Designing a minibinder against Rv1608c

The target is Rv1608c, a putative peroxiredoxin from Mycobacterium tuberculosis. The site combines a short, leucine-rich helix and its flanking loops with a nearby loop that carries a phenylalanine.

Target sequence: MKTGDTVADFELPDQTGTPRRLSVLLSDGPVVLFFYPAAMTPGCTKEACHFRDLAKEFAEVRASRVGISTDPVRKQAKFAEVRRFDYPLLSDAQGTVAAQFGVKRGLLGKLMPVKRTTFVIDTDRKVLDVISSEFSMDAHADKALATLRAIRSG

Starting binder, 71 residues in three helices: GLSREEFREIARIVFRLMAELFKRAKTREEREKLIRLFAGFIEFVLQHGGEEFEEDYERLDEIDEEFEARQ

Computed backbone of the complex, before any changes:
Amino acid sequence: MKTGDTVADFELPDQTGTPRRLSVLLSDGPVVLFFYPAAMTPGCTKEACHFRDLAKEFAEVRASRVGISTDPVRKQAKFAEVRRFDYPLLSDAQGTVAAQFGVKRGLLGKLMPVKRTTFVIDTDRKVLDVISSEFSMDAHADKALATLRAIRSG
Amino acid sequence: GLSREEFREIARIVFRLMAELFKRAKTREEREKLIRLFAGFIEFVLQHGGEEFEEDYERLDEIDEEFEARQ
């Protein structure tokens, strides 16, 4: 999945078990979908907290923040409860959506099920940007926001 | 103790060894054994390393994808 590609619609449960469909999320504006390898780990916590802390900035560009991992709903619920996330954490327990985006790992997936990757998706389901970094936890939100700001000003 | 530069140098040597061993593994079983052998190192670098290891992880992902494509 790369910039300019069209994302097929999908539906996954969030941390409360509520079904969330990409097309419905996009009706409110662009979606920043960030894949993380495992809930409750230090890196994923730092990344998700940074997205949380930028709530005002993402609201200013009318974008929804959506986390996604292969963790089950109950683990996403605990992650969101402990860190007070104000956005959906989607459970892709079968890795089907991760495979659709090309971020599902093969044998290394026993340790790191998905590549740490963020997709900025416009309302027409086109990918505007792809941010890939295993170690730059702040870069995912920062670069997504920069892309959305550039589009609004242009 | 090890300085950050010494850790970086040692870690890159281990990454080169890992990459070579993963390339030489012919079966899924051989790959699984290598993953178990290096799991602690991989997790340690994810937890304590930084951006300087991005290319090393990208290389491991490429090797993993090449193996999966052969299956």
């Amino acid at each position: 999945m790369k910039t300019g590609d069209t994302v097929a619609d999908f539906e996954l449960p969030d941390q409360t078990g509520t079904p969330r469909r990409l097309s419905v999320l996009l009706s409110d504006g662009p979606v920043v979908l960030f894949f993380y390898p495992a809930a409750m780990t230090p890196g994923c916590t730092k990344e998700a907290c940074h997205f949380r802390d930028l709530a005002k900035e993402f609201a200013e560009v009318r974008a929804s923040r959506v986390g996604i991992s292969t963790d089950p709903v109950r683990k996403q619920a605990k992650f969101a409860e402990v860190r007070r996330f104000d956005y959906p954490l989607l459970s892709d327990a079968q890795g089907t959506v991760a495979a659709q985006f090309g971020v599902k790992r093969g044998l290394l997936g026993k340790l790191m099920p998905v590549k740490r990757t963020t997709f900025v998706i416009d309302t027409d389901r086109k990918v505007l940007d792809v941010i890939s970094s295993e170690f730059s936890m702040d870069a995912h939100a920062d670069k997504a926001l920069a892309t959305l700001r550039a589009i609004r000003s242009g | 103790g090890l300085s950050r530069e010494e850790f970086r140098e040692i870690a890159r040597i281990v990454f080169r060894l890992m990459a070579e061993l993963f390339k030489r593994a012919k079966t899924r079983e051989e790959r699984e054994k290598l993953i178990r052998l290096f799991a602690g190192f991989i997790e340690f670098v994810l937890q304590h390393g930084g951006e300087e290891f991005e290319e090393d992880y990208e290389r491991l992902d490429e090797i993993d994808e090449e193996f999966e494509a052969r299956q």

All structures here, and every gain, loss or lack of change, are estimated by computation rather than measured.

Initially, the binder's second helix lies against target Leu107, Lys110, Leu111, Met112 and Phe135. Its third helix runs from the target's Ser133 to Ser136 loop across to target Gly106, Leu107 and Leu108. Each candidate adds mutations to the current lead, the best binder so far, and is compared with it. Residues belong to the binder unless marked as the target's.

Candidate 1 changes Arg16 to Glu, Glu51 to Ala, Phe53 to Leu and Glu54 to Asp. Arg16, in the first helix, has no lasting contact. In the third, Glu51 hydrogen-bonds to target Ser136, Phe53 rests on target Phe135, and Glu54 hydrogen-bonds to target Ser133 and the backbone of target Glu134 and Phe135. The modelled interface probably deteriorates, so the start remains the lead. Asp54 keeps those bonds and Leu53 still meets target Phe135, but Ala51 loses its hydrogen bond and packing on target Leu111 thins. Either loss could matter.

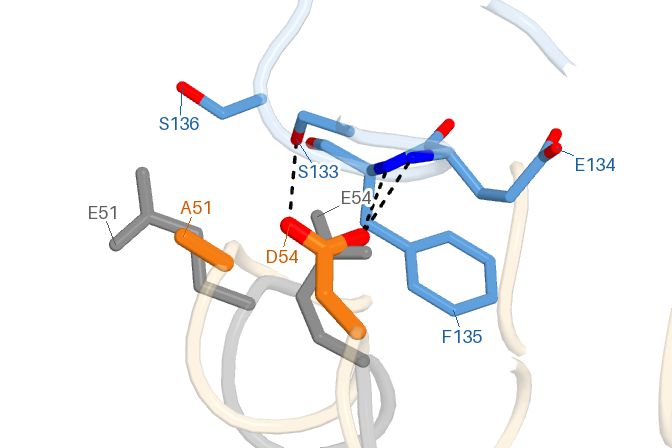
Glu54 to Asp and Glu51 to Ala beside target Ser133 to Ser136, with old side chains gray, new ones orange and target residues blue. Dashes in these pictures mark polar contacts in a single prediction; a bond that most other predictions lack is treated as absent in the text.

Candidate 2 changes Glu9 to Arg and Phe22 to Leu, both first-helix positions without a persistent contact. Predicted binding is about the same, and neither is kept. Leu22 reaches target Leu107, but Glu32 loses its salt bridge to target Lys110, which now has the like-charged Arg36 nearby. Gains and losses may cancel.

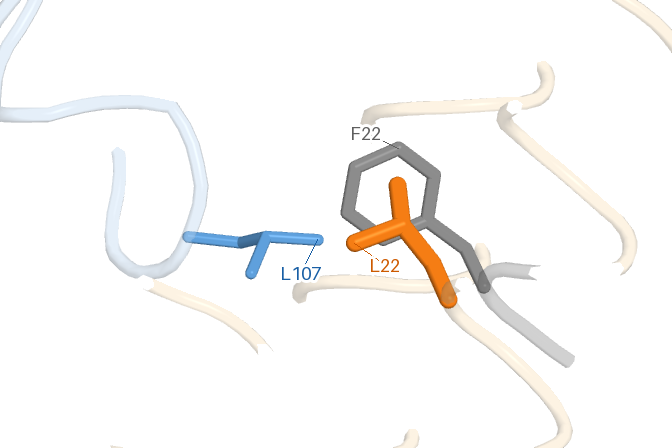
Phe22 to Leu beside target Leu107.

Candidate 3 changes Leu46 to Met and Asp64 to Leu. Leu46, in the second helix, sits against target Met112 and Phe135, while Asp64, in the third, hydrogen-bonds to the backbone of target Gly106, Leu107 and Leu108. The pair is predicted to impair binding and is dropped. No reliable arrangement of the complex emerges. Leucine's side chain cannot accept hydrogen bonds from the backbone at the start of the target helix, a plausible cause, although Met46 may contribute.

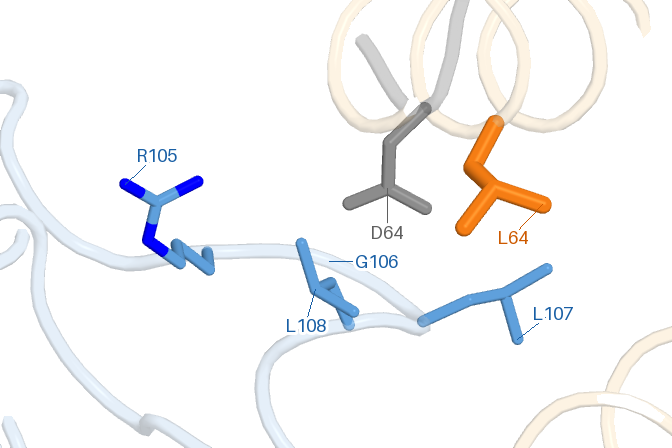
Asp64 to Leu with target Arg105 to Leu108.

Candidate 4 changes Tyr57 to Ile and Asp64 to Asn in the third helix. Tyr57 lies against target Met112 and Phe135, and Asp64 makes the backbone bonds just described. The modelled interface improves, and this becomes the current lead. Ile57 retains contact with target Phe135, while Asn64 rests on target Leu108 without those bonds. These reduced contacts do not explain the gain.

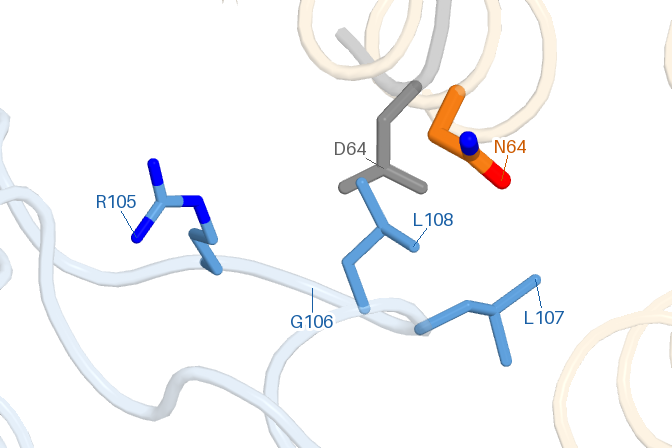
Asp64 to Asn with target Arg105 to Leu108.

Candidate 5 changes Glu32 to Trp and Glu54 to Asn. In this lead, second-helix Glu32 only grazes target Leu107 and Lys110, whereas Glu54 bonds to the target's Ser133 loop. Predicted binding is severely impaired, and both are discarded. The binder cannot be placed with confidence. Asparagine is shorter and uncharged, so it may hold the loop's backbone NH groups less well, though the bulky tryptophan could also be responsible.

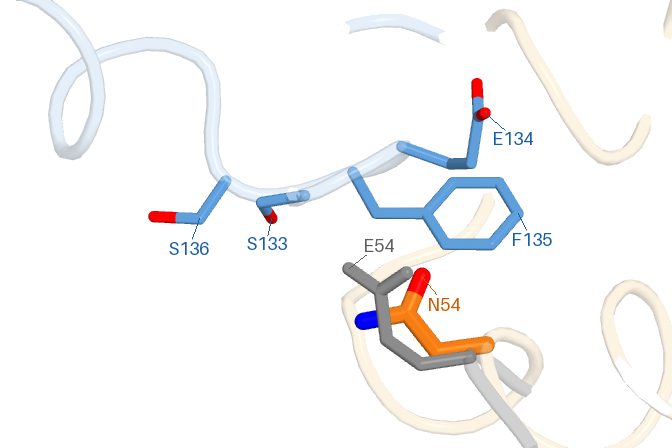
Glu54 to Asn with target Ser133 to Ser136.

Candidate 6 changes Ile42 to Met and Gly50 to Asp. Ile42, in the second helix, contacts target Leu111 and Met112, and Gly50, in the following loop, brushes target Phe135. The modelled interface holds roughly level, leaving the lead in place. Both new residues keep the same partners, suggesting that position 42 tolerates another hydrophobic side chain.

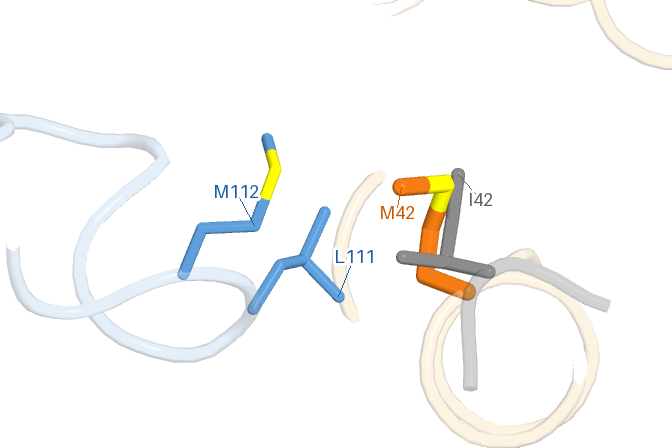
Ile42 to Met beside target Leu111 and Met112.

Candidate 7 changes Glu54 to Asp and Ile57 to Met. Both old residues touch target Phe135, and Glu54 also supplies the loop hydrogen bonds. The combination is predicted to impair binding and is set aside. Asp54 preserves the bonds, and Met57 adds contact with target Met112 and Glu134. Ile42 loses target Leu111, but the contacts offer no clear explanation.

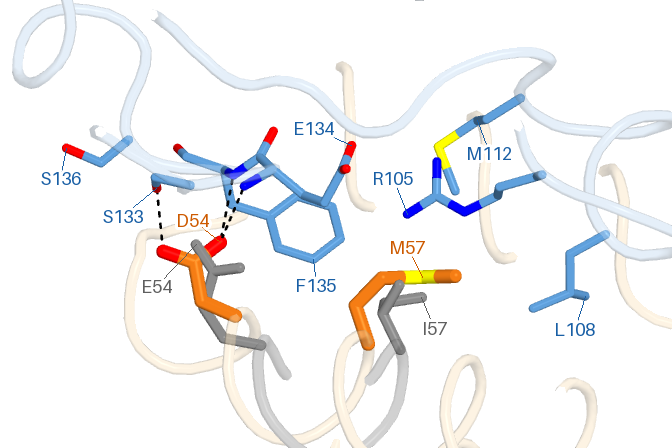
Glu54 to Asp and Ile57 to Met with target Met112 and Ser133 to Ser136.

Candidate 8 changes Val45 to Tyr and Asp61 to Tyr. Second-helix Val45 touches target Phe135, while third-helix Asp61 forms a salt bridge with target Arg105 and lies against target Lys115. The modelled interface deteriorates sharply, and the lead stands. With no dependable placement, the new contacts are unknown. Crowding near target Phe135 and loss of the charge pair are both reasonable suspects.

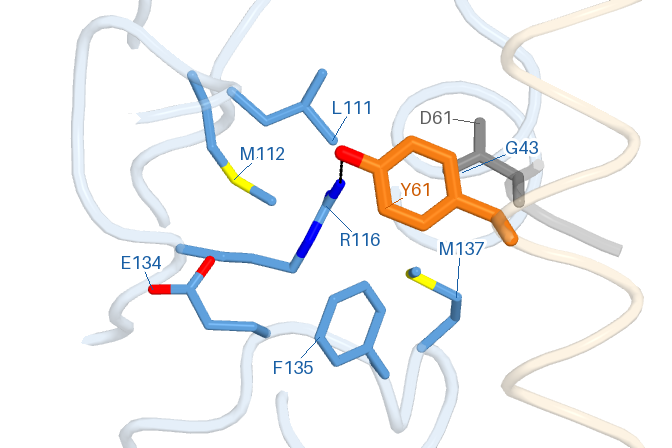
Asp61 to Tyr, with the binders superimposed, near target Leu111, Met112, Arg116 and Phe135.

Candidate 9 changes Ile35 to Met, Ala39 to Phe, Glu43 to Asp and Glu54 to Phe. Along the second helix, Ile35 nestles among target Leu107, Leu108 and Leu111, with Ala39 touching the last and Glu43 skimming it. Glu54 bonds to the target loop. The set is predicted to impair binding greatly and is dropped. The complex has no trustworthy geometry. Phe54 cannot make the carboxylate's hydrogen bonds, and Phe39 may be too large for its place.

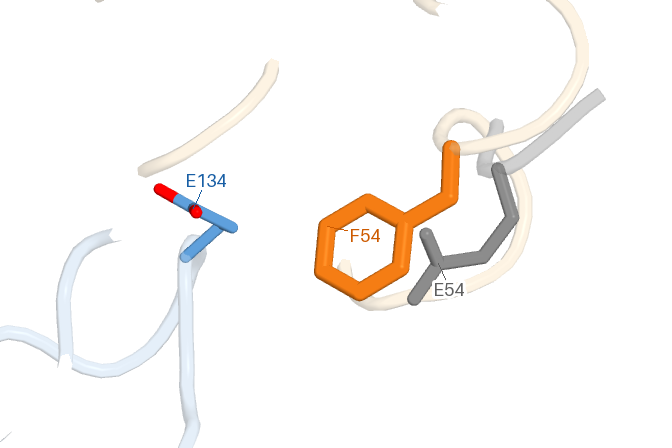
Glu54 to Phe, with the binders superimposed, near target Glu134.

Candidate 10 changes Ala39 to Trp, Glu54 to Tyr, Asp61 to Gln and Phe67 to Trp. Their respective partners on the target include Leu111, the Ser133 loop, Arg105 and Leu107. A large deterioration of the modelled interface follows, so none is retained. The binder's position is again uncertain. Removing both acids while adding bulky rings probably disturbs polar pairing and fit together.

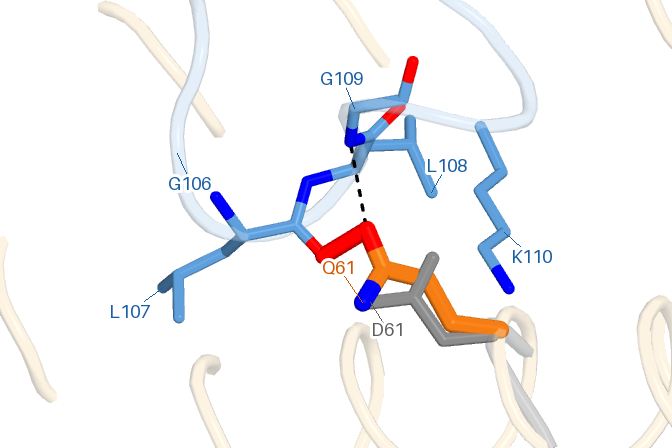
Asp61 to Gln, with the binders superimposed, near target Gly106 to Lys110.

Candidate 11 changes Glu51 to Asp and Phe53 to Leu. Glu51 hydrogen-bonds to target Ser136, and Phe53 leans on target Phe135. Predicted binding is impaired, and the lead is unchanged. The binder shifts, with Asp51 bonding to target Thr41, Gly43 and Cys44 and forming a salt bridge with target Arg116. Leu53 has no stable partner, and other packing on target Met112 and Phe135 is lost. The new polar contacts apparently fail to repay that loss.

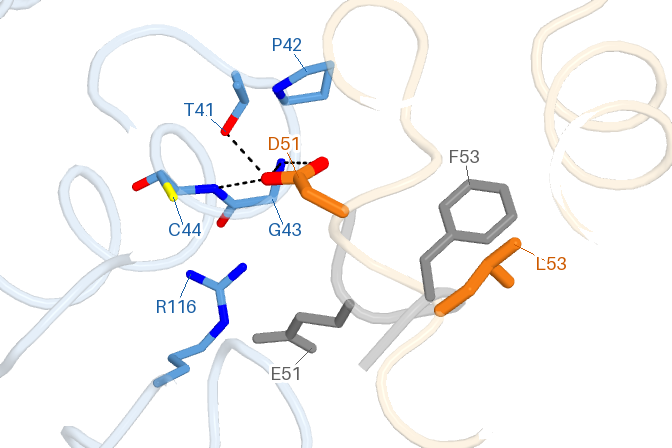
Glu51 to Asp and Phe53 to Leu, with the binders superimposed, near target Thr41 to Cys44 and Arg116.

Candidate 12 changes Glu54 to Asp, Arg59 to Glu, Asn64 to Asp and Glu68 to Leu, all in the third helix. Glu54 bonds to the target loop, Arg59 has no regular partner, Asn64 touches target Leu108, and Glu68 touches target Leu107. The modelled interface improves slightly, making this the current lead. Asp54 keeps the loop bonds, Asp64 regains backbone bonds to target Leu107 and Leu108, and Leu68 covers target Gly106 and Leu107. A better fit at the start of the target helix may account for the gain.

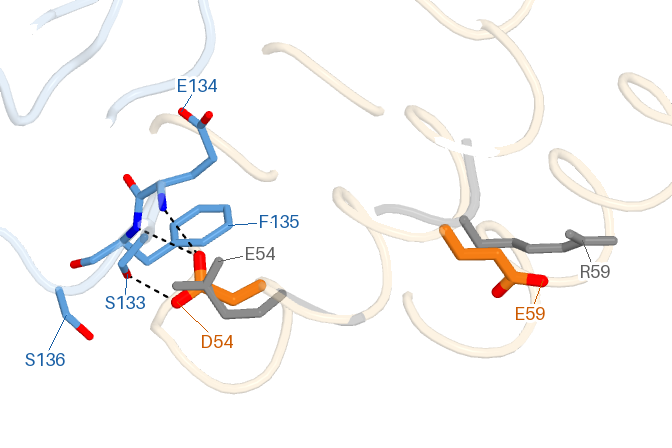
Glu54 to Asp and Arg59 to Glu with target Ser133 to Ser136.

Candidate 13 changes Gln47 to Glu and Asp54 to Glu. Gln47, in the second helix, lacks a lasting contact, and Asp54 holds the target loop. Binding is predicted to stay much the same, so the lead remains. Glu47 just reaches target Pro42, and Glu54 makes the same hydrogen bonds as Asp54, suggesting that either acid can serve.

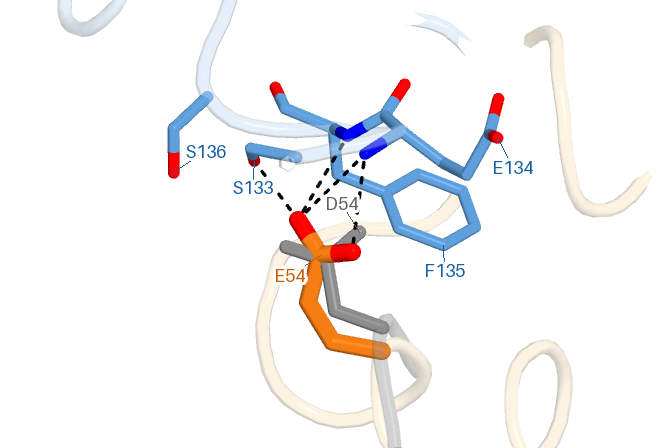
Asp54 to Glu with target Ser133 to Ser136.

Candidate 14 changes Arg31 to Ala and Ile57 to Met. Second-helix Arg31 lies against target Leu107, and Ile57 now contacts target Met112, Glu134 and Phe135. The pair is predicted to improve binding greatly, and the candidate becomes the current lead. Ala31 only grazes target Leu107, Met57 keeps the same partners, and Asp64 gains contact with target Gly106. Trimming the arginine or adding a flexible methionine may let the helices settle, but the contacts do not explain so large a gain. Met57 also appeared in the unfavorable candidate 7, so it cannot simply take the credit.

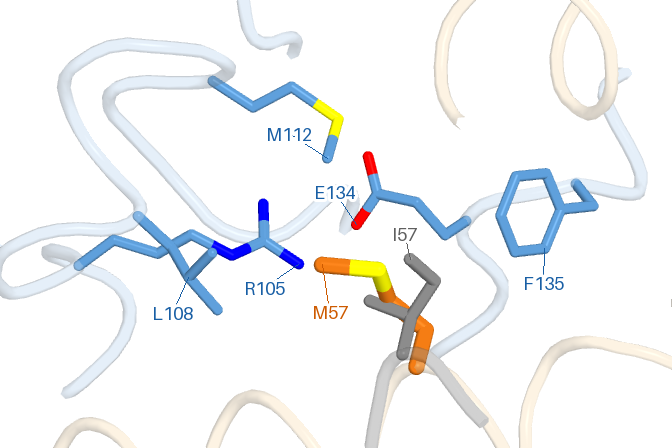
Ile57 to Met with target Met112, Glu134 and Phe135.

Candidate 15 changes Ile42 to His and Glu51 to Ala. Ile42 rests on target Leu111, while Glu51 now only skims the target's Ser133 loop and Lys143. The modelled interface deteriorates, and neither is adopted. His42 touches target Leu111, Met112 and Phe135 and hydrogen-bonds to target Glu134, while Ala51 stays marginal. However, Met57 loses target Met112 and Glu32 loses its salt bridge to target Lys110. Placing a polar ring among hydrophobic groups may cost more than its new bond returns.

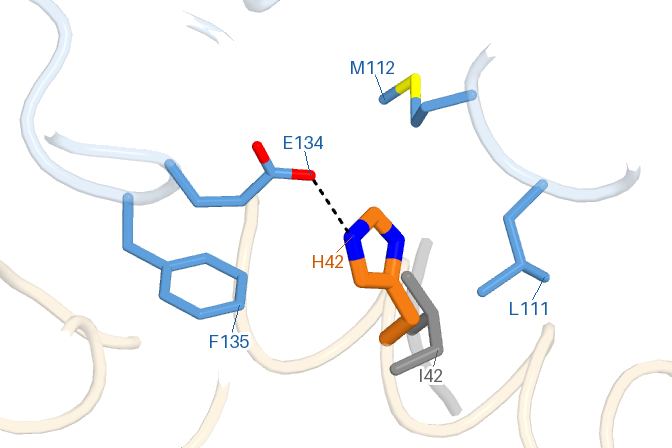
Ile42 to His with target Leu111, Met112, Glu134 and Phe135.

Candidate 16 changes Leu37 to Met, Asp54 to Glu, Met57 to Tyr and Glu59 to Arg. Leu37 and Glu59 have no consistent contacts, Asp54 bonds to the target loop, and Met57 touches target Met112, Glu134 and Phe135. Together they are predicted to impair binding and are not kept. Glu54 preserves the bonds, but Tyr57 lacks the contact with target Glu134, Phe22 loses target Leu108, and Ile35 loses target Leu107. The rigid tyrosine may seat the binder less well, which would agree with candidate 4.

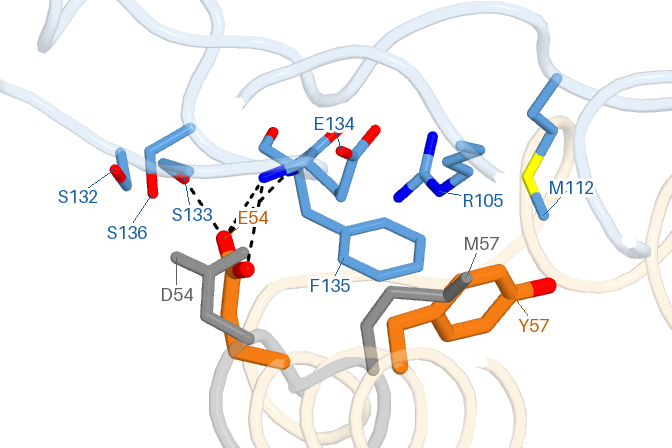
Asp54 to Glu and Met57 to Tyr with target Met112 and Ser132 to Ser136.

The best design overall is candidate 14, which differs from the start by Arg31 to Ala, Glu54 to Asp, Tyr57 to Met, Arg59 to Glu and Glu68 to Leu. Its interface is modelled with confidence, and its predicted binding is greatly improved over the start.

Final sequence: GLSREEFREIARIVFRLMAELFKRAKTREEAEKLIRLFAGFIEFVLQHGGEEFDEDMEELDEIDEEFLARQ

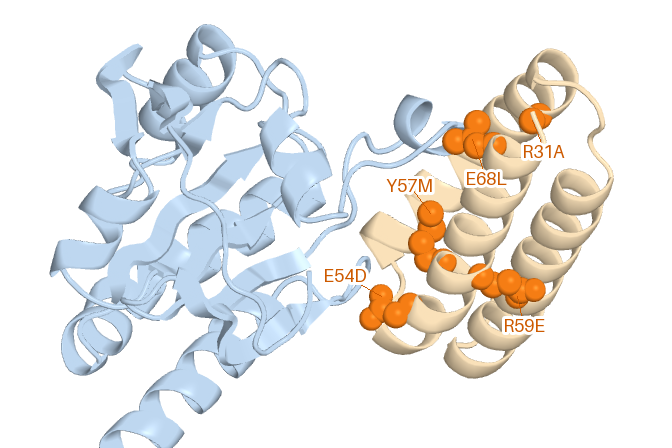
The whole final complex, with the target pale blue, the binder pale orange and side chains that differ from the start as orange spheres.

The predictions favor a binder that covers two hydrophobic patches. Phe22, Arg28, Ile35, Ile42, Phe67 and Leu68 lie against the target's Leu107, Leu108 and Leu111, while Phe15, Val45, Leu46, Phe53 and Met57 surround target Phe135. Isoleucine or methionine appears to suit positions 42 and 57, and alanine suffices at 31. Since mutations always came in groups, these individual preferences are inferences.

Around that packing, the predictions favor an acid of either length at 54 for the target's Ser133 loop, and a small polar residue, Asp or Asn, at 64 where the target helix begins. The best design also keeps acids at 32, 61 and 65, opposite target Lys110, Arg105 and Lys115. The predictions argue against combinations that remove the acid at 54 or 61, put leucine at 64 or histidine at 42, shorten Glu51 or Phe53, or introduce large aromatic rings at 32, 39 or 45.